The target is a phage protein from Bacillota, possibly a single domain of it.

Target sequence: MNFKNLVNEVKKQTSKDYEVCSDIINAYEKYCEEEIKRPFKEDIDTNMIDWISSSTNYDAQTVNVVLVSLVSIVREGLKNKIPFMK

Starting nanobody, numbered sequentially rather than by an antibody scheme: QVQLQESGGGSVQAGGSLRLSCVASGSISGIINTDWYRQAPGKQRELVAGIARDGTISYGDFVKGRFTISRDNAKNTVYLQMDSLKPEDTAVYYCAALDIRRGFELEEYWGHGTQVTVSS

Here is the predicted structure of the unmutated complex.
């Protein structure tokens, strides 16, 4: 799944504007790479939400809604590739 | 960007043991899962064992406690300890890794395989 399709799917699930979804997804990727040194984190915690909210200037509720959708989509893709992951 | 190299295959009599190694090199920071698969001639490839980045382990049903997967992060190596080998375990064993790339794109990488032959 390419980035544009990922953002559009998150947009569909959250009803947030494309730019809002795109900005938060990019910030999530940066957070994972730079702050926790991991490619992906399933747990959406307050440290993550606060960091992304500060980085993007979107409110915590909007960040949370977008992140829940993002993690769900990535997790479903992983489940299809990792047979024992349920 | 990821290279996988299997080793440790060979010939052994039934009841014997082998330890397979899979060494990962290249851009490996995005690897989230490493699996062992096997394929005998004329048969479908089947999952033997897998180990996720978080340490979660799974085995194929046919393993029944005979094989153990483990990982040494310092050496970027995943092991498959195979005990109580049976002629039915004869196959080429493949290491496969799942890498999560930027933009959350998933990529699969495969080793070239190592032959395991179990004689009665």
């Amino acid at each position: 799944m390419n980035f544009k399709n990922l953002v559009n799917e998150v947009k569909k699930q959250t009803s947030k504007d494309y730019e809002v979804c795109s900005d938060i997804i990019n910030a999530y990727e940066k957070y994972c790479e730079e702050e926790i040194k991991r490619p992906f984190k399933e747990d959406i915690d307050t440290n993550m939400i606060d960091w992304i909210s500060s980085s993007t200037n979107y409110d915590a509720q909007t960040v949370n809604v977008v992140l829940v959708s993002l993690v769900s989509i990535v997790r479903e893709g992983l489940k299809n590739k990792i047979p024992f992951m349920k | 960007q990821v290279q996988l190299q299997e080793s440790g295959g060979g010939s052994v009599q039934a009841g014997g043991s082998l330890r397979l190694s899979c060494v990962a090199s290249g851009s490996i920071s995005g690897i989230i899962n490493t699996d062992w698969y096997r394929q005998a001639p004329g048969k479908q490839r089947e999952l033997v064992a897998g180990i996720a980045r978080d340490g979660t382990i799974s085995y194929g049903d046919f393993v029944k406690g005979r094989f153990t997967i483990s990982r040494d992060n310092a050496k970027n190596t995943v092991y498959l300890q195979m005990d109580s080998l049976k002629p039915e375990d004869t196959a080429v064993y493949y290491c496969a890794a799942l890498d999560i790339r930027r933009g959350f794109e998933l990529e699969e990488y495969w080793g070239h395989g190592t032959q395991v032959t179990v004689s009665s």

Every structure and binding outcome here comes from prediction, not measurement.

Design 1 carries p.Glu105Tyr in CDR3. The baseline, the best design so far, is the starting nanobody, which has no reliable pose from which to read contacts. Should this variant bind worse?

Prediction: Yes, worse. Trading a negative charge for an aromatic ring leaves the pose uncertain, so contacts cannot explain the decline.

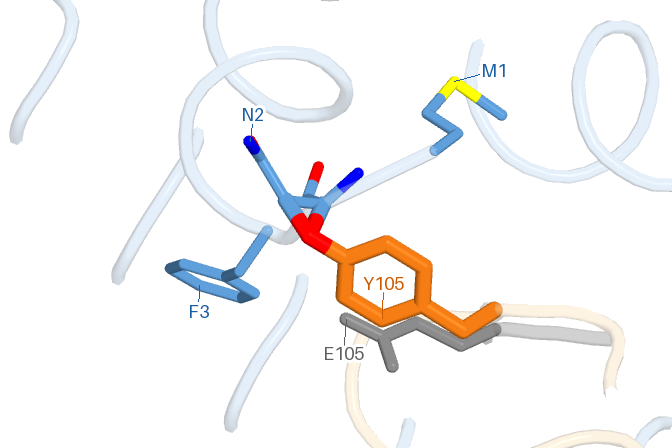
The binder's p.Glu105Tyr near target Met1, Asn2 and Phe3, with the old side chain gray, the new one orange and target residues blue. These views use one predicted model apiece and draw its polar contacts as dashes; the text counts only contacts that most of the models share.

Design 2 makes p.Phe104Trp, at a CDR3 residue with no established partners. Which way would binding move?

Prediction: Downward. The pose remains unresolved, and the larger ring may simply be harder to accommodate.

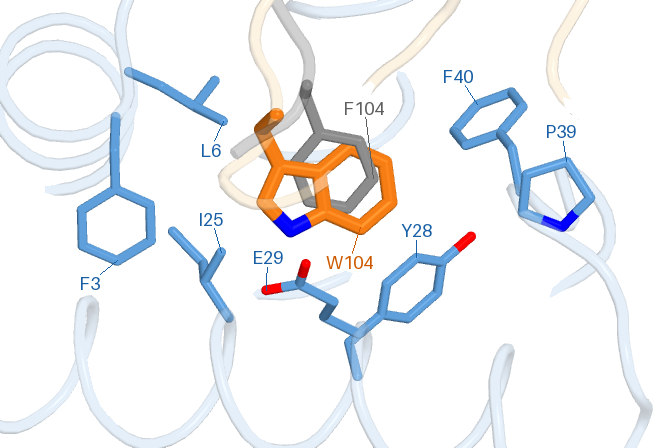
The binder's p.Phe104Trp with target Phe3, Leu6, Ile25, Tyr28 and Glu29.

Design 3 makes p.Gly30Ala in CDR1, where the glycine's contacts are unknown. Is binding up, down or flat?

Prediction: Down, still without a dependable pose. Even a methyl group restricts the backbone, which may matter in this loop.

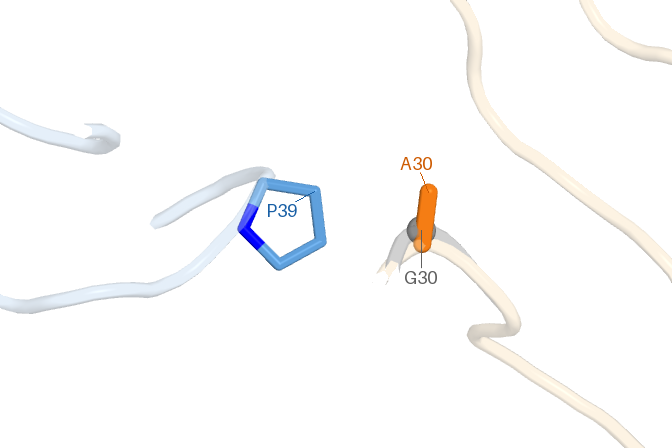
The binder's p.Gly30Ala with target Pro39.

Design 4 makes p.Thr56Val in CDR2, again with no contacts to go on. Does it strengthen binding?

Prediction: No, binding stays about the same. Replacing a hydroxyl with a methyl does not settle the pose, and the baseline stands.

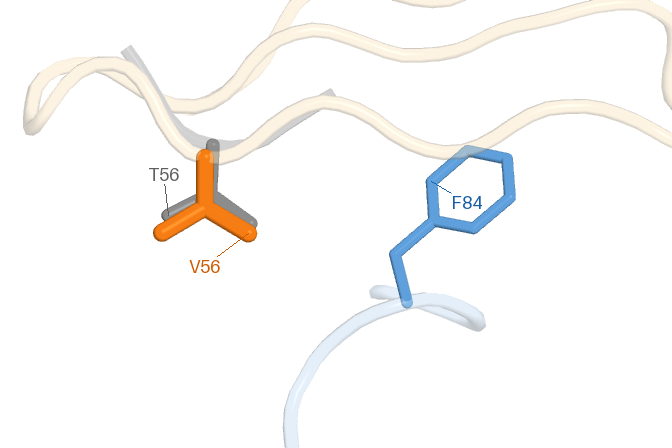
The binder's p.Thr56Val with target Phe84.

Design 5 returns to the unplaced CDR3 glutamate with p.Glu105Trp. Does affinity improve?

Prediction: No, it drops, and the pose stays uncertain. Both aromatic replacements fare worse, perhaps because this position suits a charged or flexible side chain.

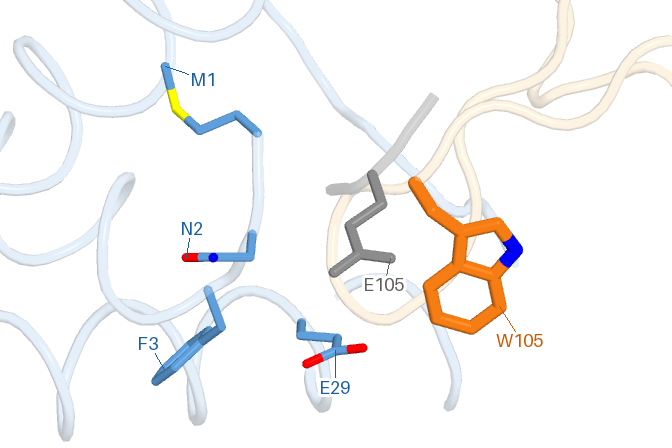
The binder's p.Glu105Trp with target Met1, Asn2, Phe3 and Glu29.

Design 6 makes p.Gly30Tyr in CDR1, where no partner is yet defined. Should it bind worse than the baseline?

Prediction: Yes, and no clear pose emerges. Small and large side chains both lose here, suggesting that the loop relies on glycine's backbone freedom.

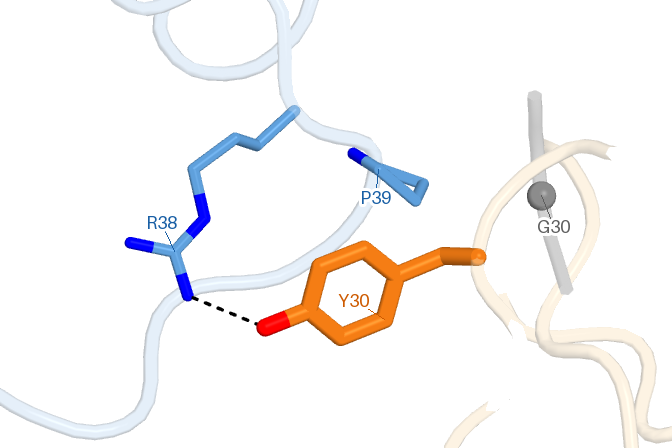
The binder's p.Gly30Tyr with target Arg38 and Pro39.

Suppose design 7 acquires p.Leu106Met, at a CDR3 leucine whose contacts are undetermined. Where would binding go?

Prediction: Probably nowhere. One hydrophobic side chain replaces another without fixing the pose, and the substitution is not kept.

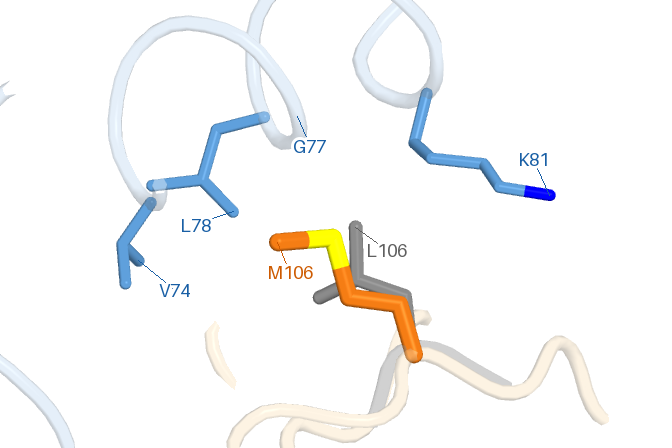
The binder's p.Leu106Met with target Val74, Gly77, Leu78 and Lys81.

Design 8 makes p.Thr56Phe at the CDR2 threonine, which has no known contacts. Up, down or flat?

Prediction: Flat. The new ring only grazes target Phe84, apparently too little to matter, so the baseline is unchanged.

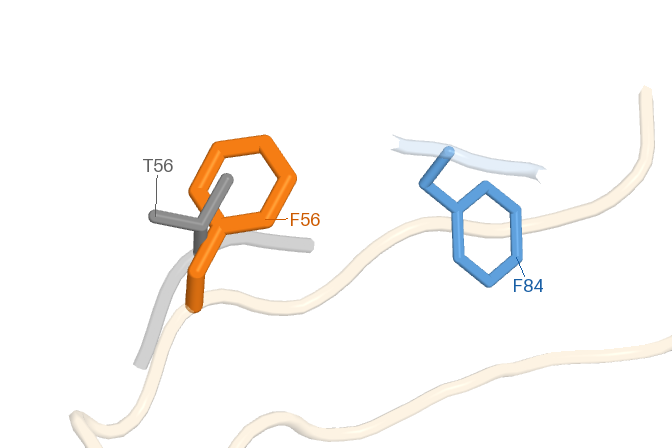
The binder's p.Thr56Phe with target Phe84.

Design 9 makes p.Gly50Arg at a CDR2 glycine, also without assigned contacts. Is binding strengthened?

Prediction: No, it weakens. A long, charged side chain may be hard to fit where there was none, but no trustworthy pose is available to check.

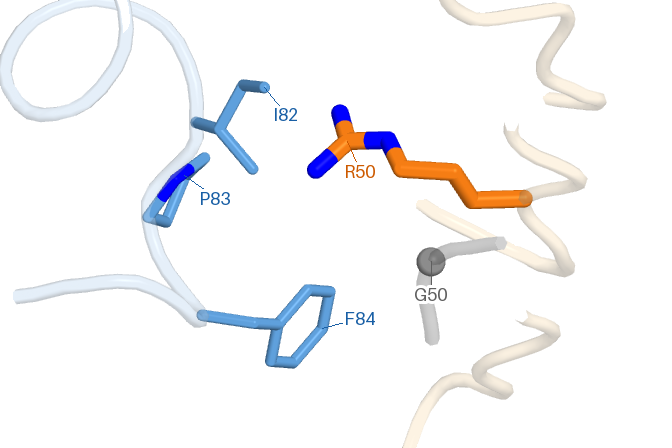
The binder's p.Gly50Arg with target Ile82, Pro83 and Phe84.

Design 10 makes p.Asn33Tyr in CDR1, where the asparagine has no identifiable partner. Does this improve affinity?

Prediction: Yes, and the binder now has a defined pose. Tyr33 packs against target Ile82, Pro83 and Phe84, a hydrophobic stretch of loop near the C terminus. A broad ring probably covers this surface better than a small polar amide. This design becomes the baseline.

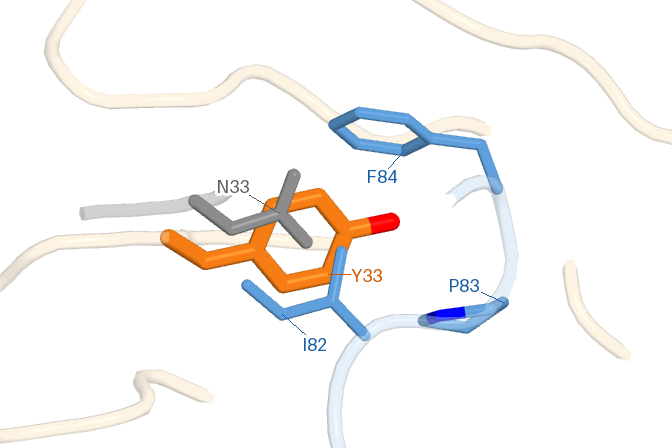
The binder's p.Asn33Tyr with target Ile82, Pro83 and Phe84.

Design 11 repeats p.Leu106Met on the new baseline, where this CDR3 leucine rests on target Gly77, Leu78 and Lys81. Should it bind worse?

Prediction: Yes. Met106 keeps Gly77 and Leu78 but loses Lys81, and binder Glu105 leaves target Met1. Branched leucine seems to fit this helix surface better, a difference that may have been hidden while the pose was unsettled.

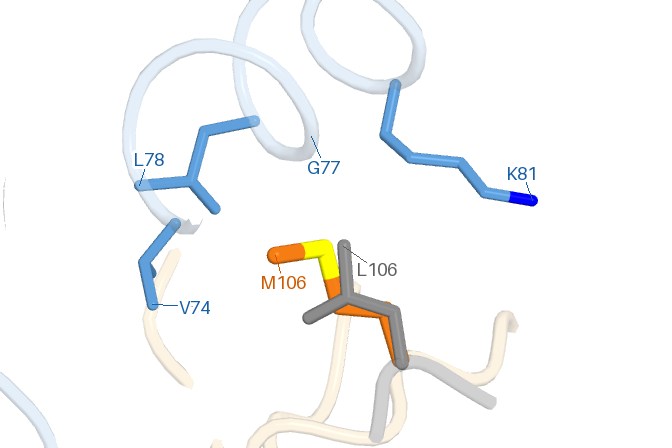
The binder's p.Leu106Met with target Val74, Gly77, Leu78 and Lys81.

Design 12 makes p.Tyr33Arg, replacing the CDR1 ring that lies on target Ile82, Pro83 and Phe84. In which direction would binding move?

Prediction: Downward, and the pose becomes uncertain again. Like the original asparagine, arginine is probably too polar for this hydrophobic patch.

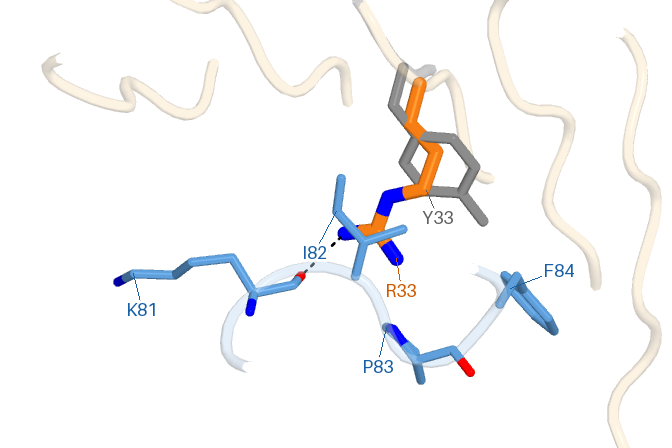
The binder's p.Tyr33Arg with target Lys81, Ile82, Pro83 and Phe84.

Design 13 makes p.Ile32Leu in CDR1, where the isoleucine touches target Pro39 and Leu78. Does binding go up, go down or stay flat?

Prediction: Sharply down, with no reliable pose left. The two side chains are isomers, so shape is the likely cause. Isoleucine's branch next to the backbone may help it fit between a target loop and helix, or hold CDR1 in position.

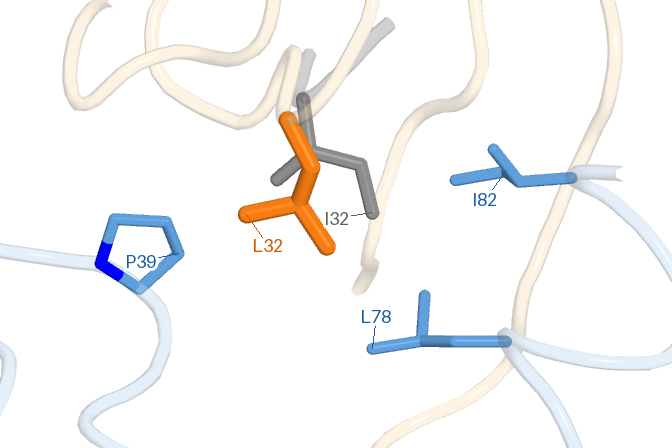
The binder's p.Ile32Leu with target Pro39, Leu78 and Ile82.

Design 14 makes p.Ala52Leu in CDR2, where the alanine just brushes target Phe84. Does it strengthen binding?

Prediction: Yes, greatly. Leu52 packs against both Ile82 and Phe84 of the target, plausibly filling space that alanine leaves empty. CDR3 gains too: binder Ile100 reaches target Leu78, binder Phe104 meets target Ile25, and binder Arg102 forms a salt bridge with target Glu33. The whole nanobody seems better seated, and the baseline now carries p.Asn33Tyr and p.Ala52Leu.

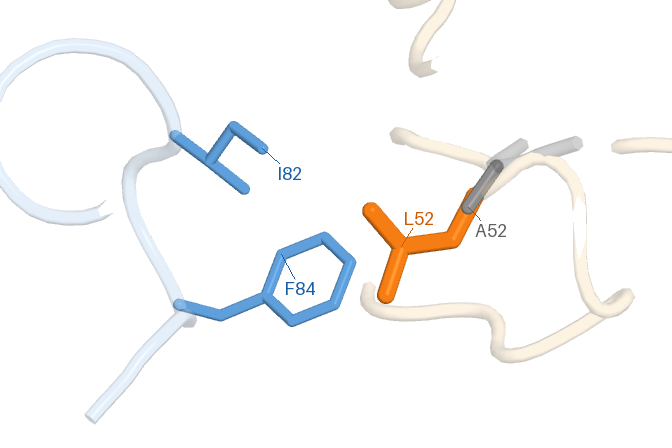
The binder's p.Ala52Leu with target Ile82 and Phe84.

Design 15 makes p.Tyr33Met at the CDR1 tyrosine, which still covers target Ile82, Pro83 and Phe84. Does affinity improve?

Prediction: No, it falls. Met33 retains Ile82 and Phe84 but misses Pro83. Binder Leu47 also loses target Pro83, and binder Ile100 loses target Phe40 and Leu78. Binder Arg102 gains a hydrogen bond to target Asn26 and binder Leu106 touches target Lys81, without making up the difference. Hydrophobicity alone appears insufficient, as flat rings pack especially well against proline.

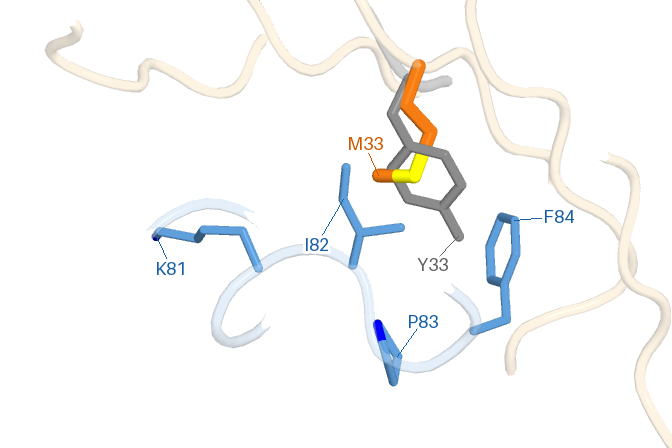
The binder's p.Tyr33Met with target Lys81, Ile82, Pro83 and Phe84.

Design 16 makes p.Leu98Glu in CDR3, where the leucine lies against target Lys81 and Ile82. Should it bind worse than the baseline?

Prediction: Yes, far worse. Glu98 hardly reaches either residue and forms no salt bridge with the lysine. Binder Ile100 loses target Phe40 and Leu78, while binder Arg102 gives up its salt bridge to target Glu33 and gains contacts with target Phe3 and Asn26. Binder Ile32 picks up target Ile82. The leucine probably uses the lysine's hydrocarbon stem as a packing surface, a role that suits a carboxylate poorly.

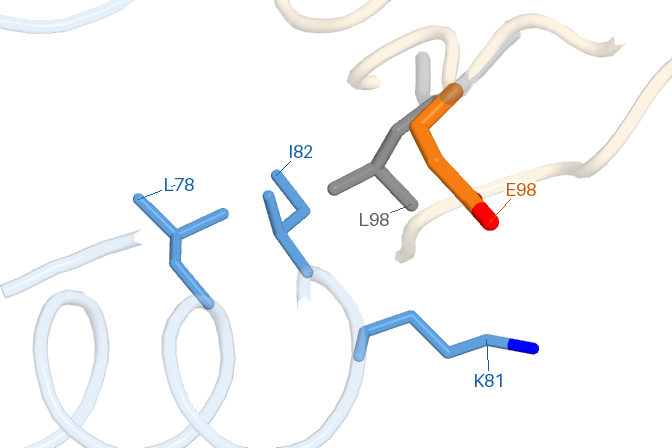
The binder's p.Leu98Glu with target Leu78, Lys81 and Ile82.

Suppose design 17 acquires p.Ser29Phe in CDR1, where the serine makes only glancing contact with target Pro39. Which way would binding move?

Prediction: Strongly upward. Phe29 spreads over target Glu33, Lys37, Arg38 and Pro39, where a helix gives way to a loop. Though three of these are charged, their carbon stems and the proline likely give the ring a good surface. Binder Leu106 gains target Lys81, while binder Glu108 loses it and binder Ile100 leaves target Pro39. The substitution joins the baseline.

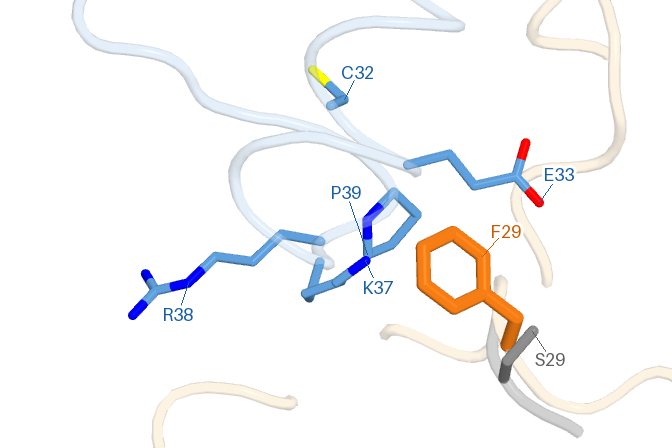
The binder's p.Ser29Phe with target Glu33, Lys37, Arg38 and Pro39.

Design 18 makes p.Ser58Gly in CDR2, where the serine sits against target Phe84. Is binding up, down or flat?

Prediction: Flat. Gly58 keeps only a faint contact with Phe84, so the serine side chain seems to contribute little. The baseline stays as it is.

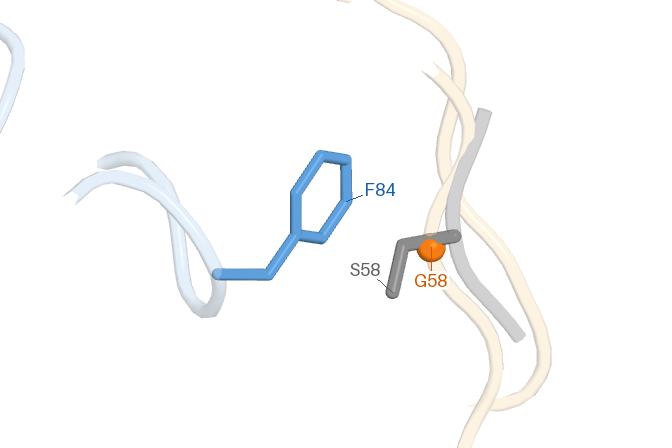
The binder's p.Ser58Gly with target Phe84.

The best design overall is design 17, combining p.Ser29Phe, p.Asn33Tyr and p.Ala52Leu. It is predicted to bind far better than the starting nanobody, and its interface is modelled with confidence.

Final sequence: QVQLQESGGGSVQAGGSLRLSCVASGSIFGIIYTDWYRQAPGKQRELVAGILRDGTISYGDFVKGRFTISRDNAKNTVYLQMDSLKPEDTAVYYCAALDIRRGFELEEYWGHGTQVTVSS

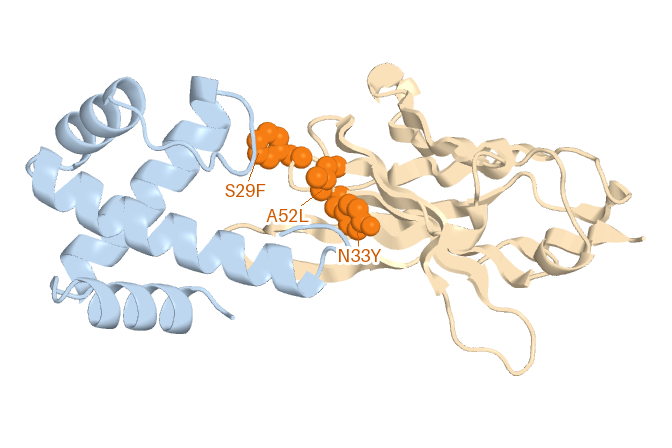
The final complex, with the target pale blue, the binder pale orange and the side chains that differ from the start as orange spheres.

The predictions favor a binder that covers this target with well-fitted, largely hydrophobic side chains. The target's Ile82, Pro83 and Phe84 loop calls for an aromatic ring at binder position 33 and a larger aliphatic residue such as leucine at 52, supported by framework Leu47. The surface formed by target Glu33 and Lys37 to Pro39 favors phenylalanine at binder position 29. Binder Ile32 links target Pro39 to Leu78, and binder Arg53 also touches Pro39.

In CDR3, the modelled interface uses Leu98, Ile100 and Leu106 to cover target Phe40, Gly77, Leu78, Lys81 and Ile82. Binder Phe104 nestles among target Leu6, Ile25, Tyr28, Glu29, Leu70 and Val74. Polar contacts come from binder Arg102, paired with target Glu33, and the binder's Gly103 backbone, hydrogen-bonded to target Glu29.

The predictions argue against charge at binder positions 33 and 98, methionine at 33 or 106, and even leucine at 32. More tentatively, since these were tested without a settled pose, they disfavor replacing binder Gly30 or placing arginine at 50, tryptophan at 104 or aromatics at 105. Binder positions 56 and 58 tolerate the substitutions tried, with no predicted gain.